# Antibody Fv substitutions against a heme-binding protein

The target was a heme-binding protein from Pseudomonadota.

Target sequence: MTKNSYTSHSITHQAAARLIAEATAASERVGFEPVIAIVDAAGNLKAFERSDKSSYLAVNIAIDKAYTAASFGLTTAQWVDLLEDRGASNLRYVPRVMAAAGGFPIMEDGAIIGGLGISGGSWSQDQEAGEAALQAFGQ

Starting Fv, numbered sequentially along each chain: VH: QVQLVQSGAEVKKPGASVKVSCKASGYTFSVFLLHWVRQAPGQGLEWMGWILGYFGFTNYAQKVQGRVTMTADTSTSTAYMDLRSLRSDDTAVYYCARLLYLVDLDVWGQGTTVTVSS VL: DIVMTQTPLSLSVTPGQPASISCKSSQSLLRSGVYTYLYWYLQKPGQPPQLLIYEVSKRASGVPDRFSGSGSGTDFTLKISRVEAEDVGIYYCMQYLRSRITFGQGTKVEIK

A model of the two together, with the target as the first chain:
Amino acid sequence: MTKNSYTSHSITHQAAARLIAEATAASERVGFEPVIAIVDAAGNLKAFERSDKSSYLAVNIAIDKAYTAASFGLTTAQWVDLLEDRGASNLRYVPRVMAAAGGFPIMEDGAIIGGLGISGGSWSQDQEAGEAALQAFGQ
Amino acid sequence: QVQLVQSGAEVKKPGASVKVSCKASGYTFSVFLLHWVRQAPGQGLEWMGWILGYFGFTNYAQKVQGRVTMTADTSTSTAYMDLRSLRSDDTAVYYCARLLYLVDLDVWGQGTTVTVSS
Amino acid sequence: DIVMTQTPLSLSVTPGQPASISCKSSQSLLRSGVYTYLYWYLQKPGQPPQLLIYEVSKRASGVPDRFSGSGSGTDFTLKISRVEAEDVGIYYCMQYLRSRITFGQGTKVEIK
């Protein structure tokens, strides 16, 4: 019999809080004032932290980096590479696609359970902080 | 368990085409890059390209550009690599591999031997 | 595309002795000051390649600690501190900068 539903897994509140803490610590070590967003497996905002000195434009950038990264098994840095391909270049016009380094899929057991987005630094600072955070998170 | 299972060996004549299949299981096939890599007898690994199955977007290595078509059937979680105008130097084992963004090509298919001979 | 050059192309090693393989890229593999997109694979006879080292120096799951990677920028080294019989095969360095892959020529490691 065909079922009308399927099982999926999404990041827990406790895990999201832990990853926010790791990303905050990593941003501090890198030396910038972050905005950090975590979305669940469905792309909905799960956890968020904004430093006081961050630009308000960085808020939606962090959220959309998390969203973009959670939709496919690609970092938003890899999305930059993808969009350089002629066949894929029009994806930049899809609402909320944020092809800028600092967005990462959150993975467990080969599945995407959410996304992490970091903004507020330079392209390389956002990337560095997110990589360090995910390494400390145990990914 | 993540698996990539490929179609069986092929023997072809020069000028023919070959289509190798790669069936994925254990993960959401369509949202990860799937790469194709080949290895001629006694030679090193040569990257051929990738496909992102959800959109059907591809990126091909320069050497095979114009002769290769990579496709995906998301309903069966199966990728295909079609290589046309075969030459004897296309004789190789052809692998599919999934890319996992921080670890790289973590799961490989068992390989498909393609022999091109007259 | 980025050219990856391995040396030596063949290496014959007495069991228990160290081995060292060099890989040089035609351009820096460092992206954003953090990621260095350099990987090492081992292909044992009759098998598909298997990941050995990722991001220059990080061992993949189940890889013994006698394998170590090092390097930066364009120059990278894989070391095996004590070569064992199961280490026989062809070692490849690989880069994945800008979503396009190239491999080194491979280094065949044999036991003498």

All structures were predicted by computer, and all outcomes were calculated from their interfaces rather than measured.

## Trial 1: Heavy-chain R98M

The starting Fv served as the first template. R98M replaced heavy-chain Arg98, which grazed target Gly110. Given this substitution, the variant was expected to fall far short of the template in binding. It could not be placed reliably on the target. Arginine here often braces the base of CDR-H3, so loop shape may have suffered.

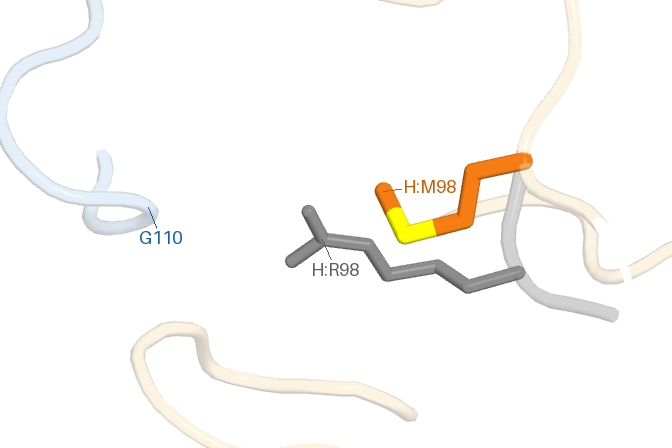
Heavy-chain R98M near target Gly110, with the old side chain gray, the new one orange and the target blue. In every panel, a dashed line is a polar contact in that particular model; the text goes by what most predictions agree on, which may be fewer bonds.

## Trial 2: Heavy-chain F57L, light-chain K58T

Heavy-chain Phe57 lay against target Gly87, Ala88 and Leu91, while light-chain Lys58 formed a salt bridge with target Glu131. With F57L and K58T, the modelled Fv appeared to bind about as tightly, and the template stayed. Leu57 met target Leu82 and Ala88, and Thr58 brushed target Gln135. Neither the ring nor the salt bridge seemed essential.

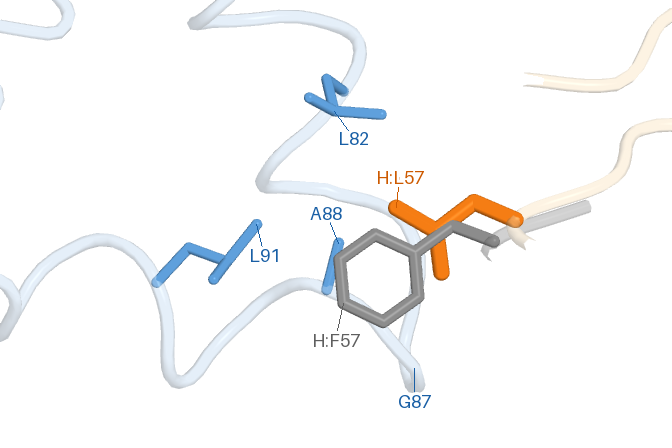
Heavy-chain F57L with target Leu82, Gly87, Ala88 and Leu91.

## Trial 3: Heavy-chain F57L, light-chain S99K

F57L again removed the heavy-chain ring from target Gly87, Ala88 and Leu91, while S99K replaced light-chain Ser99, a hydrogen-bond partner of target Asp81. Predicted affinity stayed about the same, and neither was kept. Leu57 touched target Ala88 and Lys99 rested against Asp81, while light-chain Arg98 gained salt bridges to target Asp81 and Glu84. Gains and losses may have cancelled.

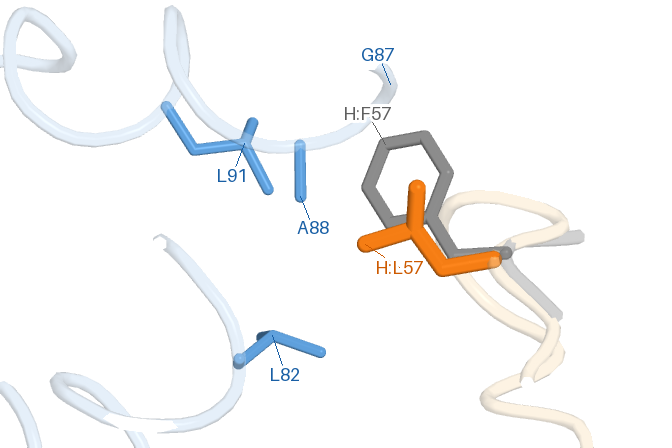
Heavy-chain F57L beside target Leu82, Gly87, Ala88 and Leu91.

## Trial 4: Light-chain R31F

Light-chain Arg31, in CDR-L1, formed a salt bridge with target Asp81. Following R31F, computed binding was greatly reduced, and the substitution was dropped. No dependable bound structure emerged. A neutral ring was probably a poor replacement for a positive charge facing this acidic helix.

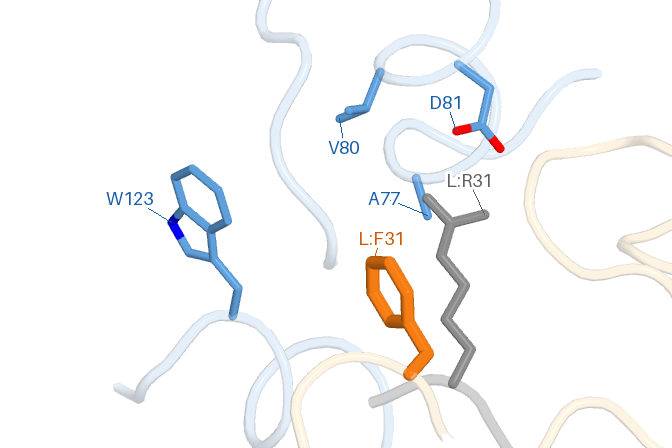
Light-chain R31F with target Ala77, Val80, Asp81 and Trp123.

## Trial 5: Heavy-chain Y54E

Next came Y54E, where heavy-chain Tyr54 in CDR-H2 leaned on target Phe72. It made little difference to predicted binding and was not kept. Glu54 still touched Phe72, presumably through its methylene groups. Heavy-chain Phe55 lost target Leu91, but heavy-chain Tyr27 and Thr28 reached target Gly110 and light-chain Arg98 paired with target Glu84, perhaps compensating.

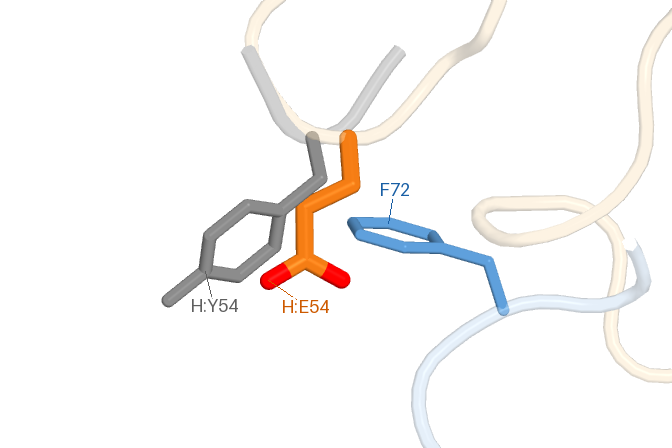
Heavy-chain Y54E beside target Phe72.

## Trial 6: Light-chain V34T

Light-chain Val34, in CDR-L1, sat against target Glu128 and Glu131. Given V34T, the variant was expected to surpass the template in binding, and it became the new template.

Thr34 only skimmed target Ser124, but heavy-chain Tyr27 met target Gly110 and light-chain Arg98 gained a salt bridge to target Glu84. A polar group may have suited the acidic surroundings better than valine, although the residue's own contacts did not explain the gain.

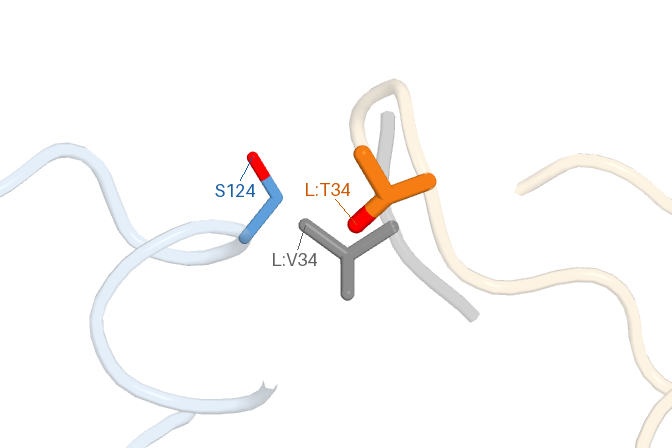
Light-chain V34T near target Ser124, with the old binder superimposed on the new pose.

## Trial 7: Heavy-chain F32A, light-chain Y37R

Heavy-chain Phe32, in CDR-H1, covered target Gly73 and Met107, while light-chain Tyr37 just reached target Ala77. With F32A and Y37R, the Fv was predicted to bind far less tightly, so the template stayed. The variant's position on the target was uncertain. Lost hydrophobic packing or a poorly accommodated arginine could have been responsible, but neither was tested alone.

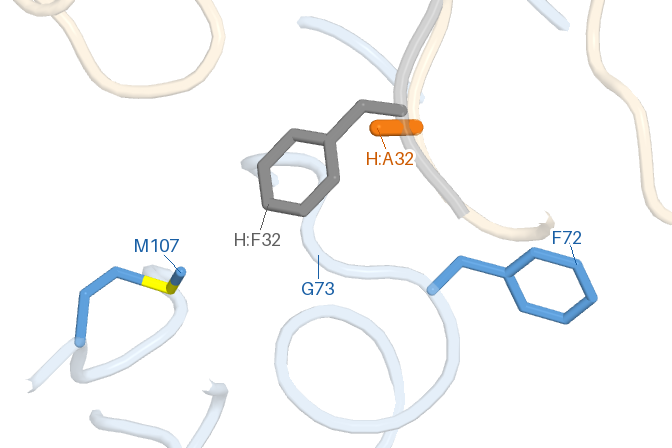
Heavy-chain F32A with target Phe72, Gly73 and Met107.

## Trial 8: Light-chain R98M

Light-chain Arg98, in CDR-L3, held a salt bridge to target Glu84. Predicted affinity for the R98M variant stayed roughly level, and arginine was retained. Met98 lay against Glu84 and made a backbone hydrogen bond to target Asp81. Elsewhere, light-chain Thr34 gained target Trp123, heavy-chain Leu52 lost target Leu82, and light-chain Ser99 lost Asp81. The new contacts may have offset the missing charge.

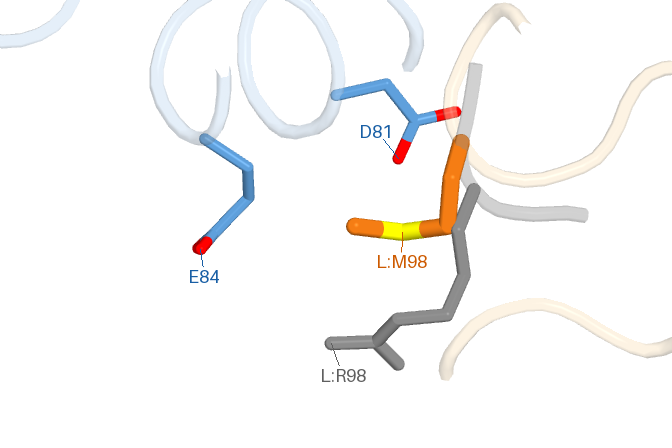
Light-chain R98M with target Asp81 and Glu84.

## Trial 9: Heavy-chain F55T, light-chain Y35F

Heavy-chain Phe55 contacted target Phe72 and Leu91, and light-chain Tyr35 contacted target Ser124 and Gln127. Following F55T and Y35F, computed binding was sharply reduced, and both were discarded. The pair removed a hydrophobic ring and a hydroxyl, but with no trustworthy model of the complex, the cause remained unresolved.

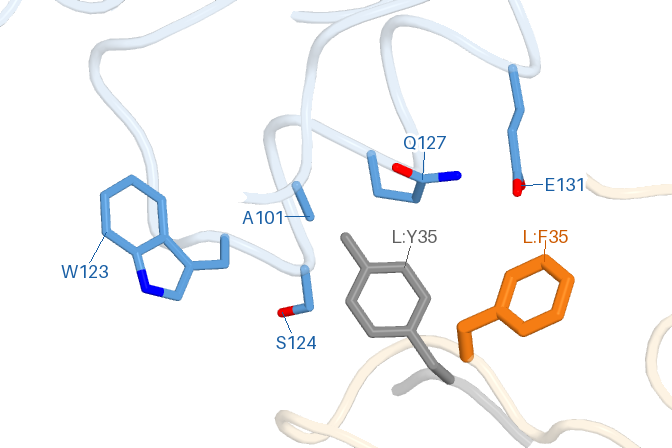
Light-chain Y35F, overlaid on the earlier design's pose, with target Ala101, Trp123, Ser124, Gln127 and Glu131.

## Trial 10: Light-chain S99L

This trial concerned S99L, where light-chain Ser99 in CDR-L3 touched target Asp81. It helped predicted binding and entered the template.

Leu99 spanned target Gln78, Asp81 and Leu82. Its branched, nonpolar side chain probably covered this helix better than serine, or than the lysine tried in an earlier pair. Heavy-chain Tyr101 also met Gln78 and moved its hydrogen bond from target Gln139 to Gln127, while heavy-chain Val103 reached Gln139. Heavy-chain Leu52 and light-chain Tyr35 gave up some packing.

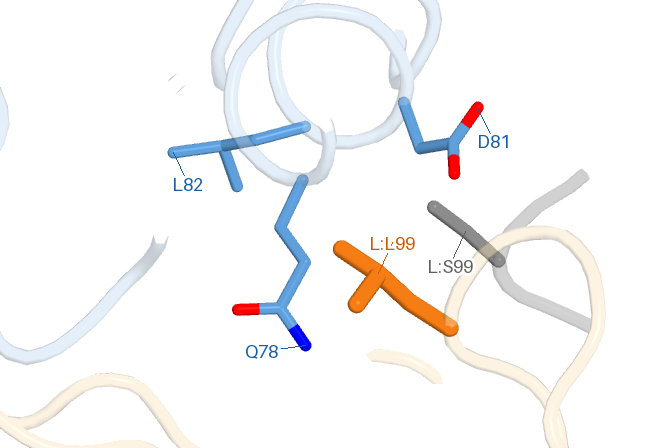
Light-chain S99L with target Gln78, Asp81 and Leu82.

## Trial 11: Heavy-chain F55A and T58K

In CDR-H2, heavy-chain Phe55 rested on target Phe72 and Leu91, and heavy-chain Thr58 grazed target Asp85. Given F55A and T58K, the variant was expected to roughly equal the template in binding, and was not adopted. Ala55 made no lasting contact, Lys58 stayed marginal, and heavy-chain Asn59 lost its hydrogen bond to Asp85. The ring therefore seemed dispensable here, making its loss alone a doubtful explanation for trial 9.

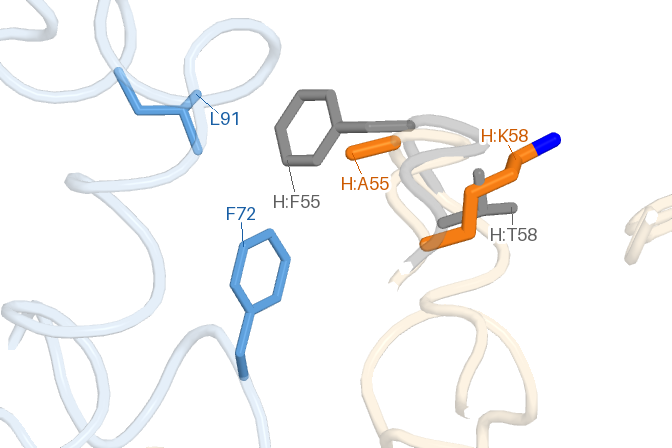
Heavy-chain F55A and T58K with target Phe72 and Leu91.

## Trial 12: Heavy-chain L102P, light-chain S32V

Heavy-chain Leu102, in CDR-H3, lightly touched target Leu134, while light-chain Ser32, in CDR-L1, had no consistent partner. With L102P and S32V, the modelled Fv appeared to bind more tightly, and both joined the template.

Pro102 only brushed target Gln139, whereas Val32 nestled against target Ala101, Trp123, Ser124 and Gln127. Light-chain Thr34 and Tyr35 gained backbone hydrogen bonds to target Glu131, which no longer sat near the like-charged light-chain Glu55. Added packing and less repulsion were plausible causes, but proline could also have reshaped its loop, so neither substitution could be credited alone.

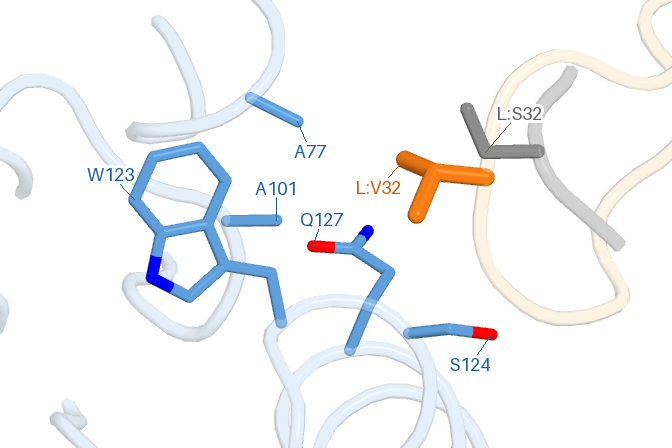
Light-chain S32V with target Ala77, Ala101, Trp123, Ser124 and Gln127, the old binder superimposed on the new pose.

## Trial 13: Light-chain Y35T

Light-chain Tyr35 made a backbone hydrogen bond to target Glu131. Predicted affinity for the Y35T variant hardly moved, and the template stood. Thr35 also hydrogen-bonded to Glu131, which may have made the ring unnecessary. Heavy-chain Leu100 and Tyr101 gained target Gly110 and Pro105, respectively, while heavy-chain Arg98 lost its hydrogen bond to the Gly110 backbone.

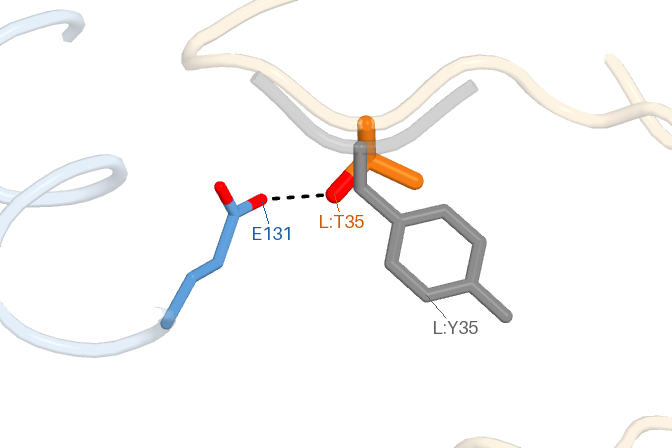
Light-chain Y35T beside target Glu131.

## Trial 14: Heavy-chain F57L, light-chain Y35T

Heavy-chain Phe57 lay on target Ala88 and Leu91, and the light-chain Tyr35 backbone bonded to target Glu131. Following F57L and Y35T, computed binding was essentially unaltered, and neither was carried forward. Leu57 touched target Gly87 and Ala88, while Thr35 engaged Glu131 through both backbone and side chain. The smaller residues apparently preserved enough contact.

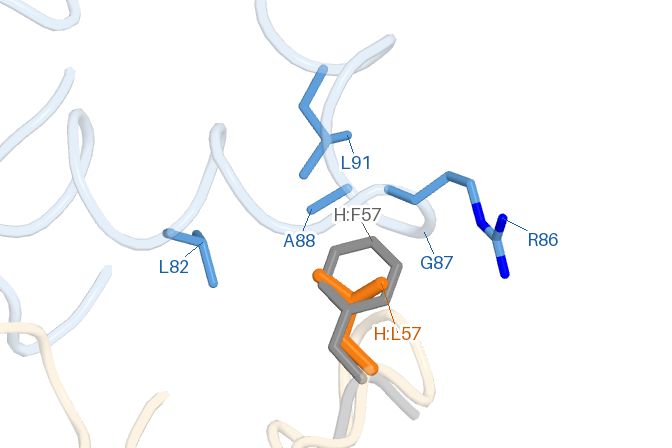
Heavy-chain F57L with target Leu82, Arg86, Gly87, Ala88 and Leu91.

## Trial 15: Heavy-chain L100S

The substitution here was L100S, where heavy-chain Leu100 in CDR-H3 skimmed target Gly73 and Met107. It left predicted binding about the same and was not kept. Ser100 had no stable target contact, though leucine had probably contributed little. Light-chain Val32 lost target Gln127, the light-chain backbone bonds to target Glu131 disappeared, and light-chain Glu55 approached Glu131 again. The contacts did not explain why this cost so little.

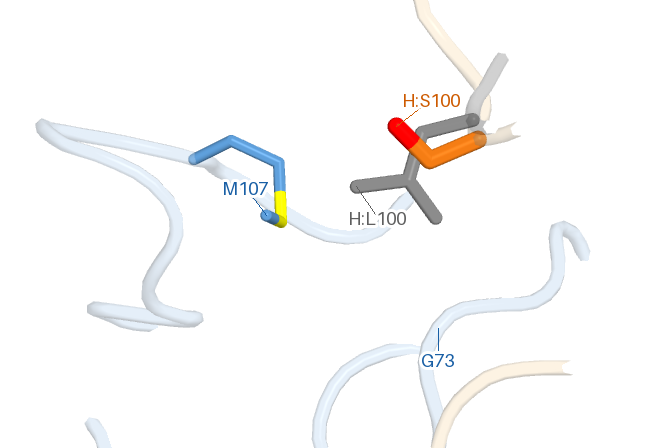
Heavy-chain L100S with target Gly73 and Met107.

## The best design and what the predictions favored

The best design came from trial 12 and carried heavy-chain L102P with light-chain S32V, V34T and S99L. Its interface was confidently modelled, and its predicted binding was far better than that of the starting Fv.

Final sequence: VH: QVQLVQSGAEVKKPGASVKVSCKASGYTFSVFLLHWVRQAPGQGLEWMGWILGYFGFTNYAQKVQGRVTMTADTSTSTAYMDLRSLRSDDTAVYYCARLLYPVDLDVWGQGTTVTVSS VL: DIVMTQTPLSLSVTPGQPASISCKSSQSLLRVGTYTYLYWYLQKPGQPPQLLIYEVSKRASGVPDRFSGSGSGTDFTLKISRVEAEDVGIYYCMQYLRLRITFGQGTKVEIK

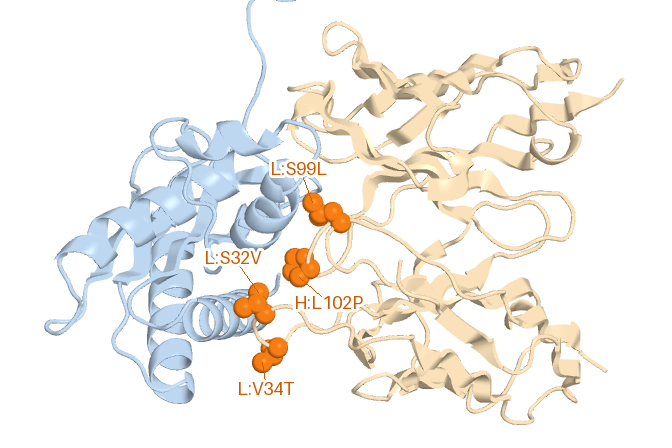
The final complex, with the target pale blue, the binder pale orange and side chains that differ from the start as orange spheres.

The predictions favored hydrophobic heavy-chain residues over the target's nonpolar surface. Val31, Phe32, Leu33 and Leu52 covered the target loop from Phe72 to Leu74, Trp50 met target Leu82, and Tyr101 met target Thr75 and Phe104. Of these, only Phe32 was substituted. Heavy-chain positions 54, 55, 57 and 100 each tolerated at least one replacement.

On the light chain, the predictions favored a positive Arg31 facing target Asp81, a nonpolar Leu99 along the same helix, and a small polar Thr34 near target Glu128 and Glu131. Compact, hydrophobic Val32 beside target Trp123 was favored together with heavy-chain Pro102.

They argued against heavy-chain R98M and light-chain R31F, and against pairing heavy-chain F32A with light-chain Y37R or heavy-chain F55T with light-chain Y35F. Contacts alone were an incomplete guide to what to preserve: the salt bridges of light-chain Lys58 and Arg98 seemed expendable, while heavy-chain Arg98 mattered despite scarcely reaching the target at the start.